# A two-helix minibinder against Myroides glycerol-3-phosphate cytidylyltransferase

The binder covers a surface of Myroides glycerol-3-phosphate cytidylyltransferase formed by two helices, the strands between them and nearby loops. Aliphatic and aromatic side chains mix there with acidic ones, and the 88-residue binder lays both of its helices across them. All structures and outcomes here are computed, and none rests on a binding measurement.

Target sequence: MKVGITFSPFYSLDAQYLAMLQDAKQHCDYLIVGLQTNPAKDHNYTEPATLSLTERFVQLNNCELIDEIIPYETEQDVEDIMRAFYINVRFVQEKYKEDFIAKDYCDEVAIEIRYFNF

Starting binder: MEEEEEEELEKLTELFEELVEEAEKRFDRMLERLIEILSENGNGRSPERYDQLFRVVYRRFSKFYEEVTEEHEEEVEEVEEELEEEKR

Predicted complex (target, then binder):
Amino acid sequence: MKVGITFSPFYSLDAQYLAMLQDAKQHCDYLIVGLQTNPAKDHNYTEPATLSLTERFVQLNNCELIDEIIPYETEQDVEDIMRAFYINVRFVQEKYKEDFIAKDYCDEVAIEIRYFNF
Amino acid sequence: MEEEEEEELEKLTELFEELVEEAEKRFDRMLERLIEILSENGNGRSPERYDQLFRVVYRRFSKFYEEVTEEHEEEVEEVEEELEEEKR
Repeated sequence: MKVGITFSPFYSLDAQYLAMLQDAKQHCDYLIVGLQTNPAKDHNYTEPATLSLTERFVQLNNCELIDEIIPYETEQDVEDIMRAFYINVRFVQEKYKEDFIAKDYCDEVAIEIRYFNF
Repeated sequence: MEEEEEEELEKLTELFEELVEEAEKRFDRMLERLIEILSENGNGRSPERYDQLFRVVYRRFSKFYEEVTEEHEEEVEEVEEELEEEKR
């Protein structure tokens, strides 16, 4: 069984995000999403929050493409999750290819990374 | 009047409690499911590995619960403040 993961604040789960999740499910058997609970602590997410943490969780909980949701806040949290869960593949938006959270850890352990364009 | 406003606060609390309950169900199912997946992939059955997985999942959901509770308390405060303003 191949376990995949992606990390995001999920400010929206629009058609582009759903298409990305559907494509991710073609490359893994079990899809975990990491939900950033405090986006201000991630240098990639400088936008003001448009949905509350509760609203973002409910949105994900109603999505059948997602097998598990795990909340995270810090880069250390991401590393701890990836270490404990034995992730086979990580999905990353291509616009963050050069600077995504815990990139140095992924490079160190040589986890498969798939990039999505939208 | 006040009864209608108290009903709004009750509905807000009921929705929050349902959300927390759904999150707790995910926590329980996630531990069981990930342990099964790790066993199927031959990643071992050591007590230390299961313990690490439990701690990571527990810490994440404990913090999540704190944050959604704070959001709910703020929402309740906002409703109560609006009710106080309308009474004036």

Every mutation is in the binder. Each variant is made from, and compared with, the best design so far, called the parent sequence.

## Around the target's I81 and F85

V56->K replaces a helix 2 valine that rests on the target's D80, I81 and A84. Of the two, the parent sequence is predicted to be much the better binder, and it stays. No reliable pose emerges for the variant. Despite the nearby aspartate, a long, charged side chain probably fits poorly against I81 and A84.

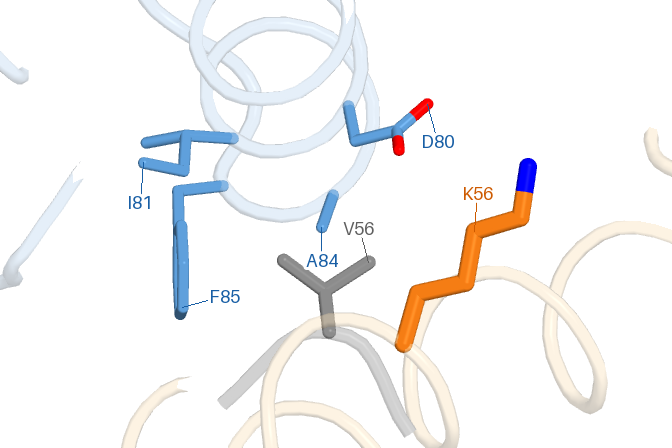
V56->K beside target D80, I81, A84 and F85, with the old side chain gray, the new one orange and target residues blue. Each close-up shows one of several predicted models, with close polar atoms joined by dashes; the text counts only contacts that most of the models share.

The next variant combines M30->G, Q52->E, R60->E and F64->M. In the parent sequence, M30 lies on target E68, I70 and F85, Q52 grazes target R83, R60 pairs with target D77 amid nonpolar contacts, and F64 covers target L53, F57 and P71. After these mutations, the binder is expected to bind far more loosely, and they are dropped. Again there is no dependable pose. Lost packing, a helix-weakening glycine and an acid facing D77 could each contribute.

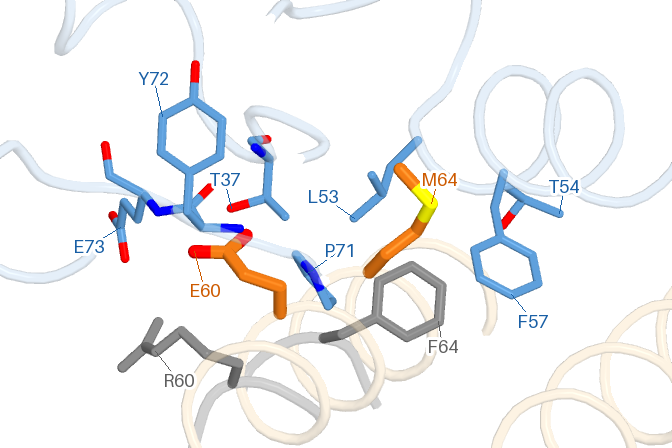
R60->E and F64->M near target L53, F57, P71 and E73, with the variant laid onto the earlier pose.

L34->Q alters a helix 1 leucine that touches target F85. In this binder, the mutation is predicted to boost binding, and the variant becomes the parent sequence. Glutamine keeps the F85 contact and hydrogen-bonds to the backbone of target Y86. It plausibly suits this spot because its stem can pack while its amide satisfies a polar group in the loop.

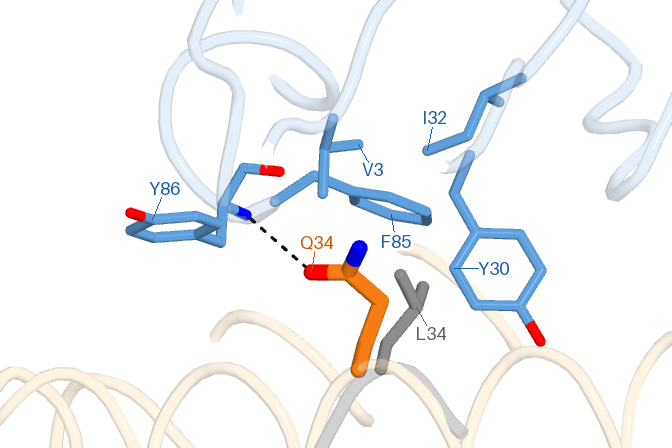
L34->Q beside target F85 and Y86.

R60->N shortens the arginine that lies along target I70 and P71 and forms a salt bridge with D77. Neither version is predicted to be the better binder, so R60 stays. Asparagine hydrogen-bonds to the backbone of target P71, while binder R59 takes over the pairing with D77, which may offset the loss.

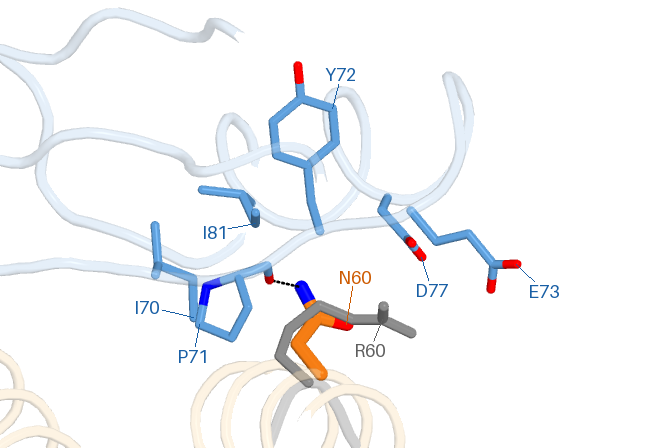
R60->N near target I70, P71 and D77.

N41->V removes a helix 1 amide that touches and hydrogen-bonds to target Y86. After this mutation, the binder is predicted to bind as before, and N41 is kept. Valine still contacts the tyrosine, suggesting that the hydrogen bond adds little.

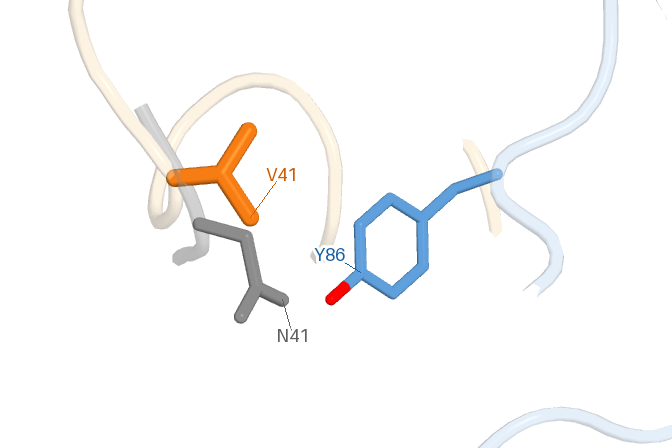
N41->V beside target Y86.

## The two ends of the interface

L19->F, R29->M, I37->E and V57->I are made together. Binder L19 sits on target T54 and F57, R29 skims target E68, I37 meets target M1, V3 and Y86, and V57 touches target F85. The set is predicted to reduce binding sharply and is discarded. The pose shifts: F19 meets target F57, V58 and N61, I57 adds target I81, M29 has no lasting contact, and E37 loses target V3. A charge on that nonpolar patch is a plausible cause, though it is not tested alone.

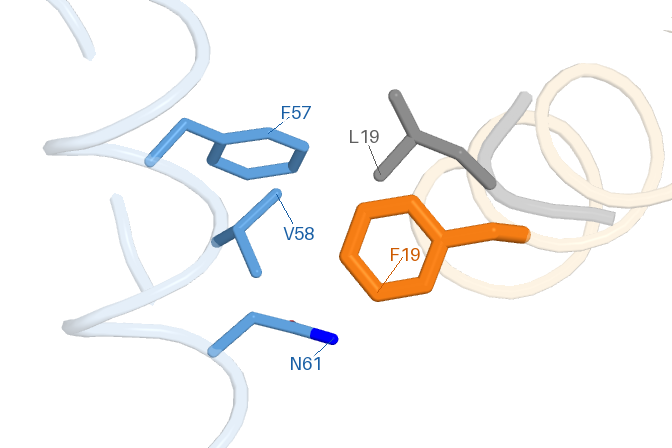
L19->F near target F57, V58 and N61, with the old binder laid onto the new pose.

Another variant carries R29->Y, Q34->H, R59->G and E71->P. Binder R29 skims target E68, Q34 holds the target's F85 and Y86, and R59 has no steady partner. Binder E71 lies against target S52 and L53, hydrogen-bonding to the L53 and T54 backbone and the T54 side chain. The parent sequence is predicted to bind far better and is retained. Y29 only brushes the target, H34 trades the Y86 bond for one to target E68, and binder G59 and P71 make no stable contact. Proline cannot replace the glutamate's bonds, and both it and glycine may destabilize helix 2.

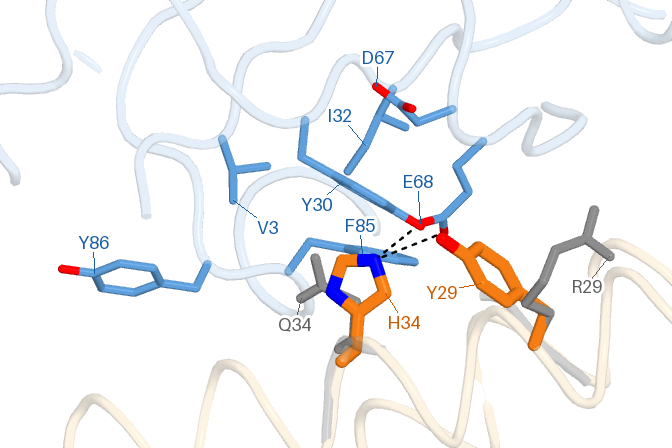
Q34->H and R29->Y near target Y30, D67, E68, F85 and Y86.

L19->R, F27->L, F64->Y and E67->H change residues that touch, respectively, the target's T54 and F57; P71; L53, F57 and P71; and L53, close to the like-charged E73. With these mutations, the binder is expected to bind as before, and none is adopted. R19 lies on target T54 and V58, L27 loses contact, and H67 stays on target L53. Y64 preserves the phenylalanine's contacts, which may explain the tolerance.

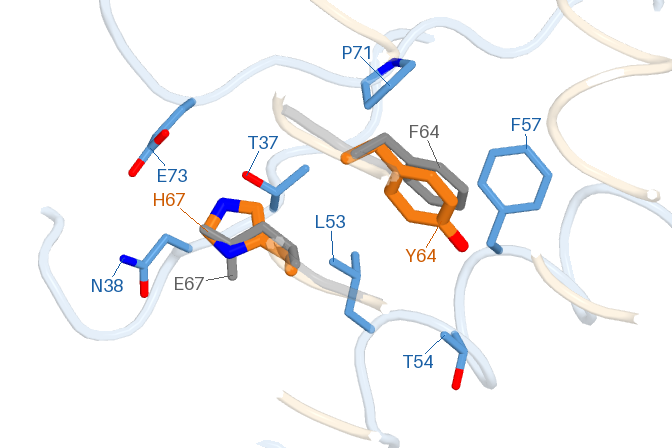
F64->Y and E67->H near target L53, F57, P71 and E73.

## The polar rim and the target's D77 helix

Q52->I replaces a helix 2 glutamine resting on target A84. The mutation is not expected to alter binding and is left out. Isoleucine only grazes A84, so its nonpolar surface probably goes largely unused.

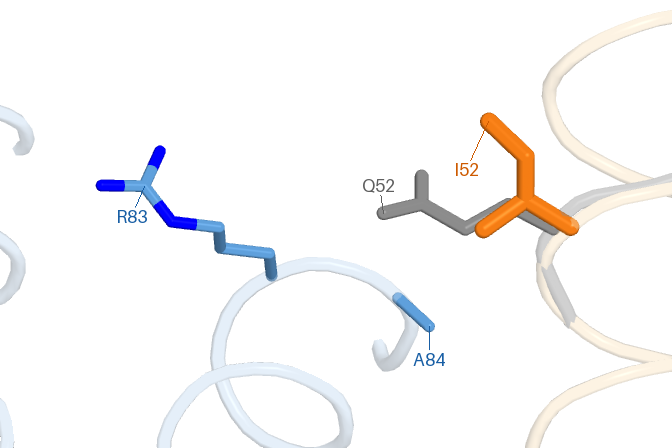
Q52->I near target R83 and A84.

R49->Y exchanges an arginine that hydrogen-bonds to the backbone of target A84 and F85. The prediction favors neither sequence, and R49 remains. Tyrosine keeps a bond to A84 and also leans on it, apparently an even trade.

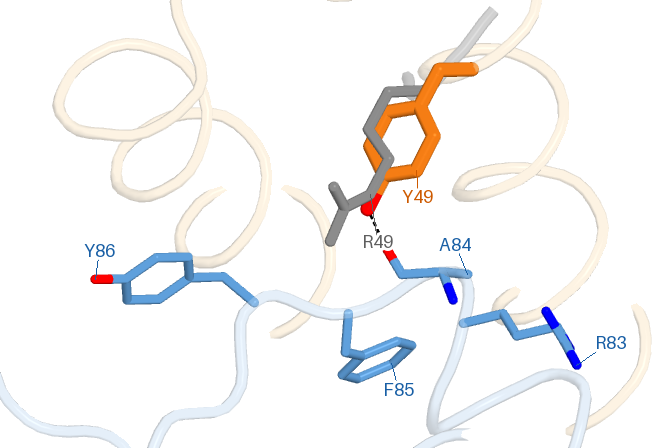
R49->Y near target A84, F85 and Y86.

R60->L returns to the arginine that contacts target I70, P71 and D77. After this mutation, the binder is modelled as binding much as before, so the parent sequence stands. Leucine touches target I70, D77 and I81, while binder R59 pairs with target D77 and D80. As with asparagine, the neighboring arginine seems able to supply the charge.

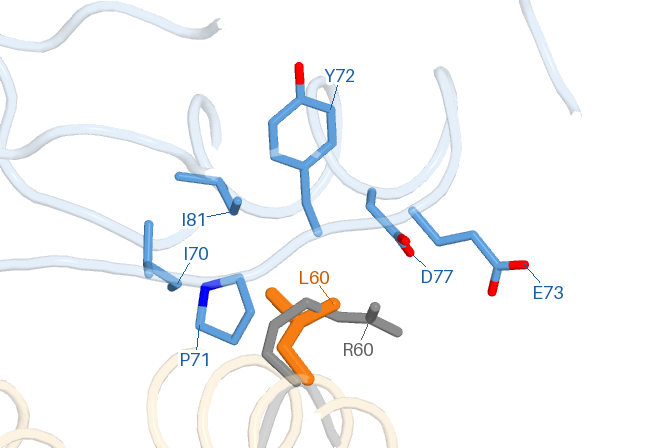
R60->L near target I70, D77 and I81.

E22->Q neutralizes a helix 1 glutamate hydrogen-bonded to target N61. The change leaves predicted binding about the same and is not kept. Glutamine makes the same bond, which presumably needs no charge.

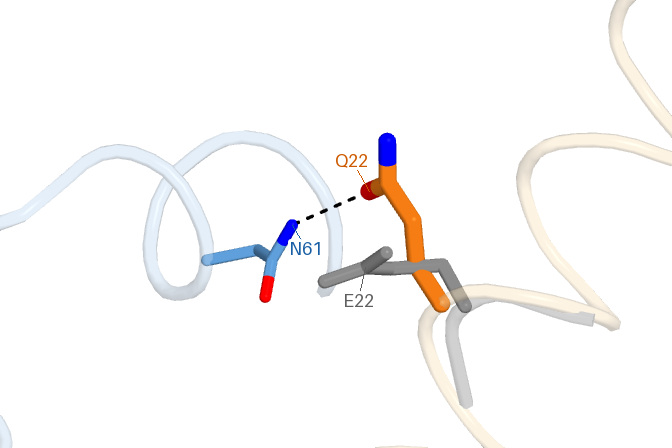
E22->Q beside target N61.

R33->H changes a helix 1 arginine lying on target Y30. Neither sequence comes out as the better predicted binder, and R33 stays. Histidine keeps that contact and adds hydrogen bonds to target Y30 and E68. Such bonds may merely replace ones to water.

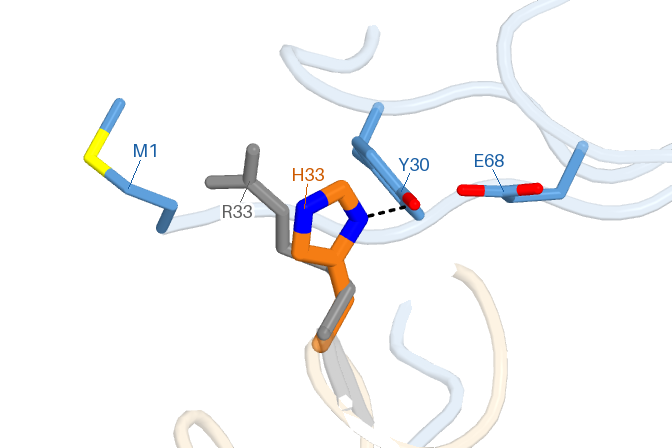
R33->H near target M1, Y30 and E68.

R26->H, Q52->T, V56->I and E67->R come together. Binder R26 touches target I69 and bonds to target N61 and the D67 backbone. Binder Q52 meets target A84, V56 covers target D80, I81 and A84, and E67 lies on target L53 near E73. The resulting binder is expected to bind as before and is set aside. H26 contacts target F57 and E68 and bonds to the I69 backbone, T52 grazes A84, and I56 keeps the valine's partners. R67 gains a salt bridge with target E73 but approaches target K41, so attraction and repulsion may cancel.

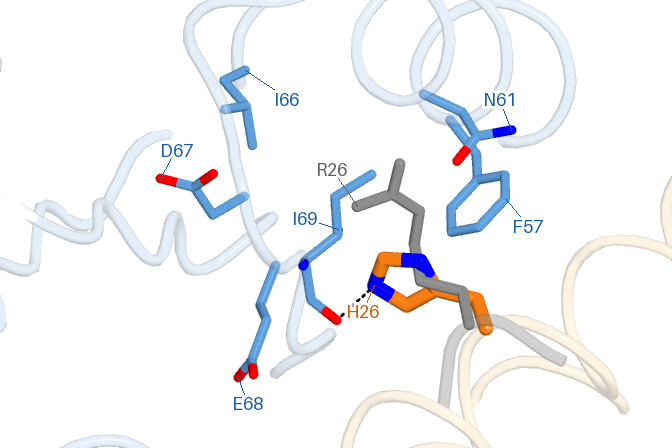
R26->H near target F57, N61, D67, E68 and I69.

## The flanks near the target's F57 and Y30

A23->I, R33->F, N41->R and F64->W alter residues touching, respectively, the target's F57; Y30; Y86; and L53, F57 and P71. Together they are predicted to reduce binding and are rejected. I23 loses F57, F33 adds target V3, R41 touches Y86 without the hydrogen bond, and W64 keeps its partners. Extra bulk at 23 and 64 may crowd F57, but no single cause is isolated.

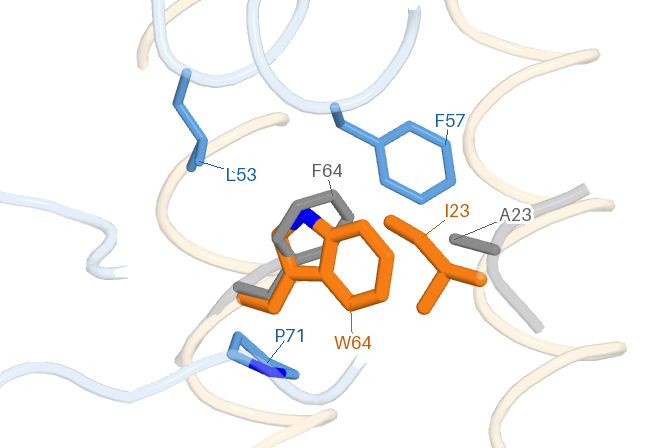
F64->W and A23->I near target L53, F57 and P71.

I37->E, N41->G, V56->A and E71->M affect widely spaced contacts. Binder I37 meets target M1, V3 and Y86, N41 bonds to Y86, V56 covers target D80, I81 and A84, and E71 bonds to target L53 and T54. The parent sequence is predicted to be by far the better binder and remains. The pose moves, E37 barely reaches Y86, G41 and A56 lose their contacts, and M71 touches L53 without hydrogen bonds. Weakening both ends and the middle at once probably leaves too little to hold the binder in place.

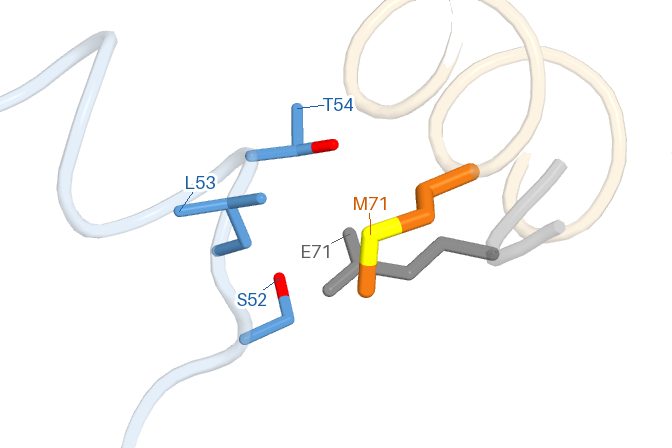
E71->M beside target S52, L53 and T54.

L19->F, E32->K, I37->F and L83->M form the next variant. Binder L19 touches target T54 and F57, I37 touches target M1, V3 and Y86, and E32 and L83 have no regular target contact. After these mutations, the binder is predicted to bind more tightly, and all four enter the parent sequence. F19 extends to target V58 and F37 to target Y30, while K32 and M83 still lack partners. Broader coverage by the rings is a reasonable explanation, although the credit cannot be divided.

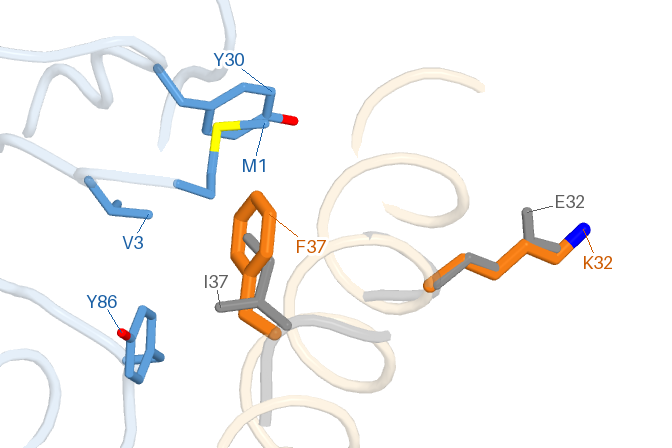
I37->F and E32->K, shown with target M1, V3, Y30 and Y86.

F19->V shrinks the ring lying on target T54, F57 and V58. In this binder, the mutation is not predicted to alter binding, and F19 is retained. Valine touches only F57, but binder L15 now meets T54 and binder E22 meets F57. The ring at 19 thus appears dispensable, pointing indirectly to F37 as the source of the preceding gain.

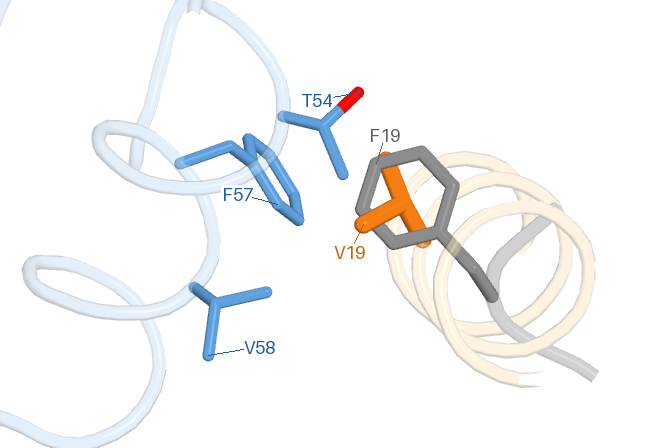
F19->V near target T54, F57 and V58.

## The resulting complex

The best design carries L19->F, E32->K, L34->Q, I37->F and L83->M. It is predicted to bind far better than the starting binder, with a confidently modelled interface.

Final binder: MEEEEEEELEKLTELFEEFVEEAEKRFDRMLKRQIEFLSENGNGRSPERYDQLFRVVYRRFSKFYEEVTEEHEEEVEEVEEEMEEEKR

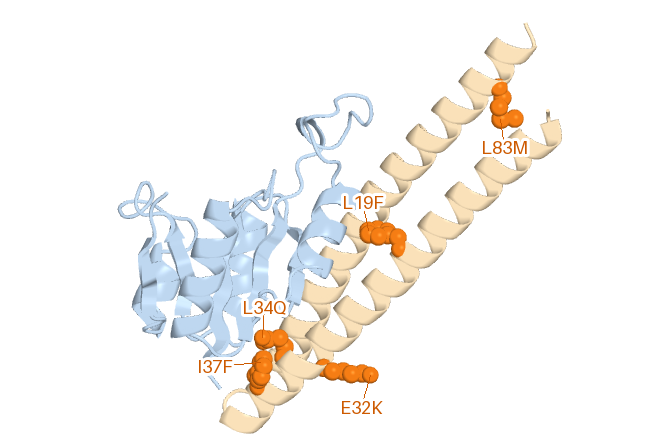
The final complex, with the target pale blue, the binder pale orange and side chains that differ from the start as orange spheres.

## What the target wants

The predictions favor nonpolar packing across the interface. Binder position 56 suits valine, or apparently isoleucine, against target I81 and A84. Binder M30, L53 and V57 surround target F85, and phenylalanine or tyrosine at 64 covers target L53, F57 and P71. At 37, a large nonpolar side chain, probably best an aromatic one, spans target M1, V3, Y30 and Y86.

The favored polar contacts reach the target's backbone. Glutamine at binder position 34, bonding to target Y86, is the only gain traced to a single mutation. Binder E71 at the start of the target's L53 helix also seems worth keeping, though it changes only alongside other residues. Binder positions 19, 22, 33, 41, 49, 52 and 60 each tolerate substitution, and added rim hydrogen bonds bring no predicted benefit by themselves.

The predictions argue most directly against lysine at 56. With less certainty, since the evidence comes from combined mutations, they disfavor glutamate at 37 or 60, added bulk at both 23 and 64, and glycine or proline within the helices.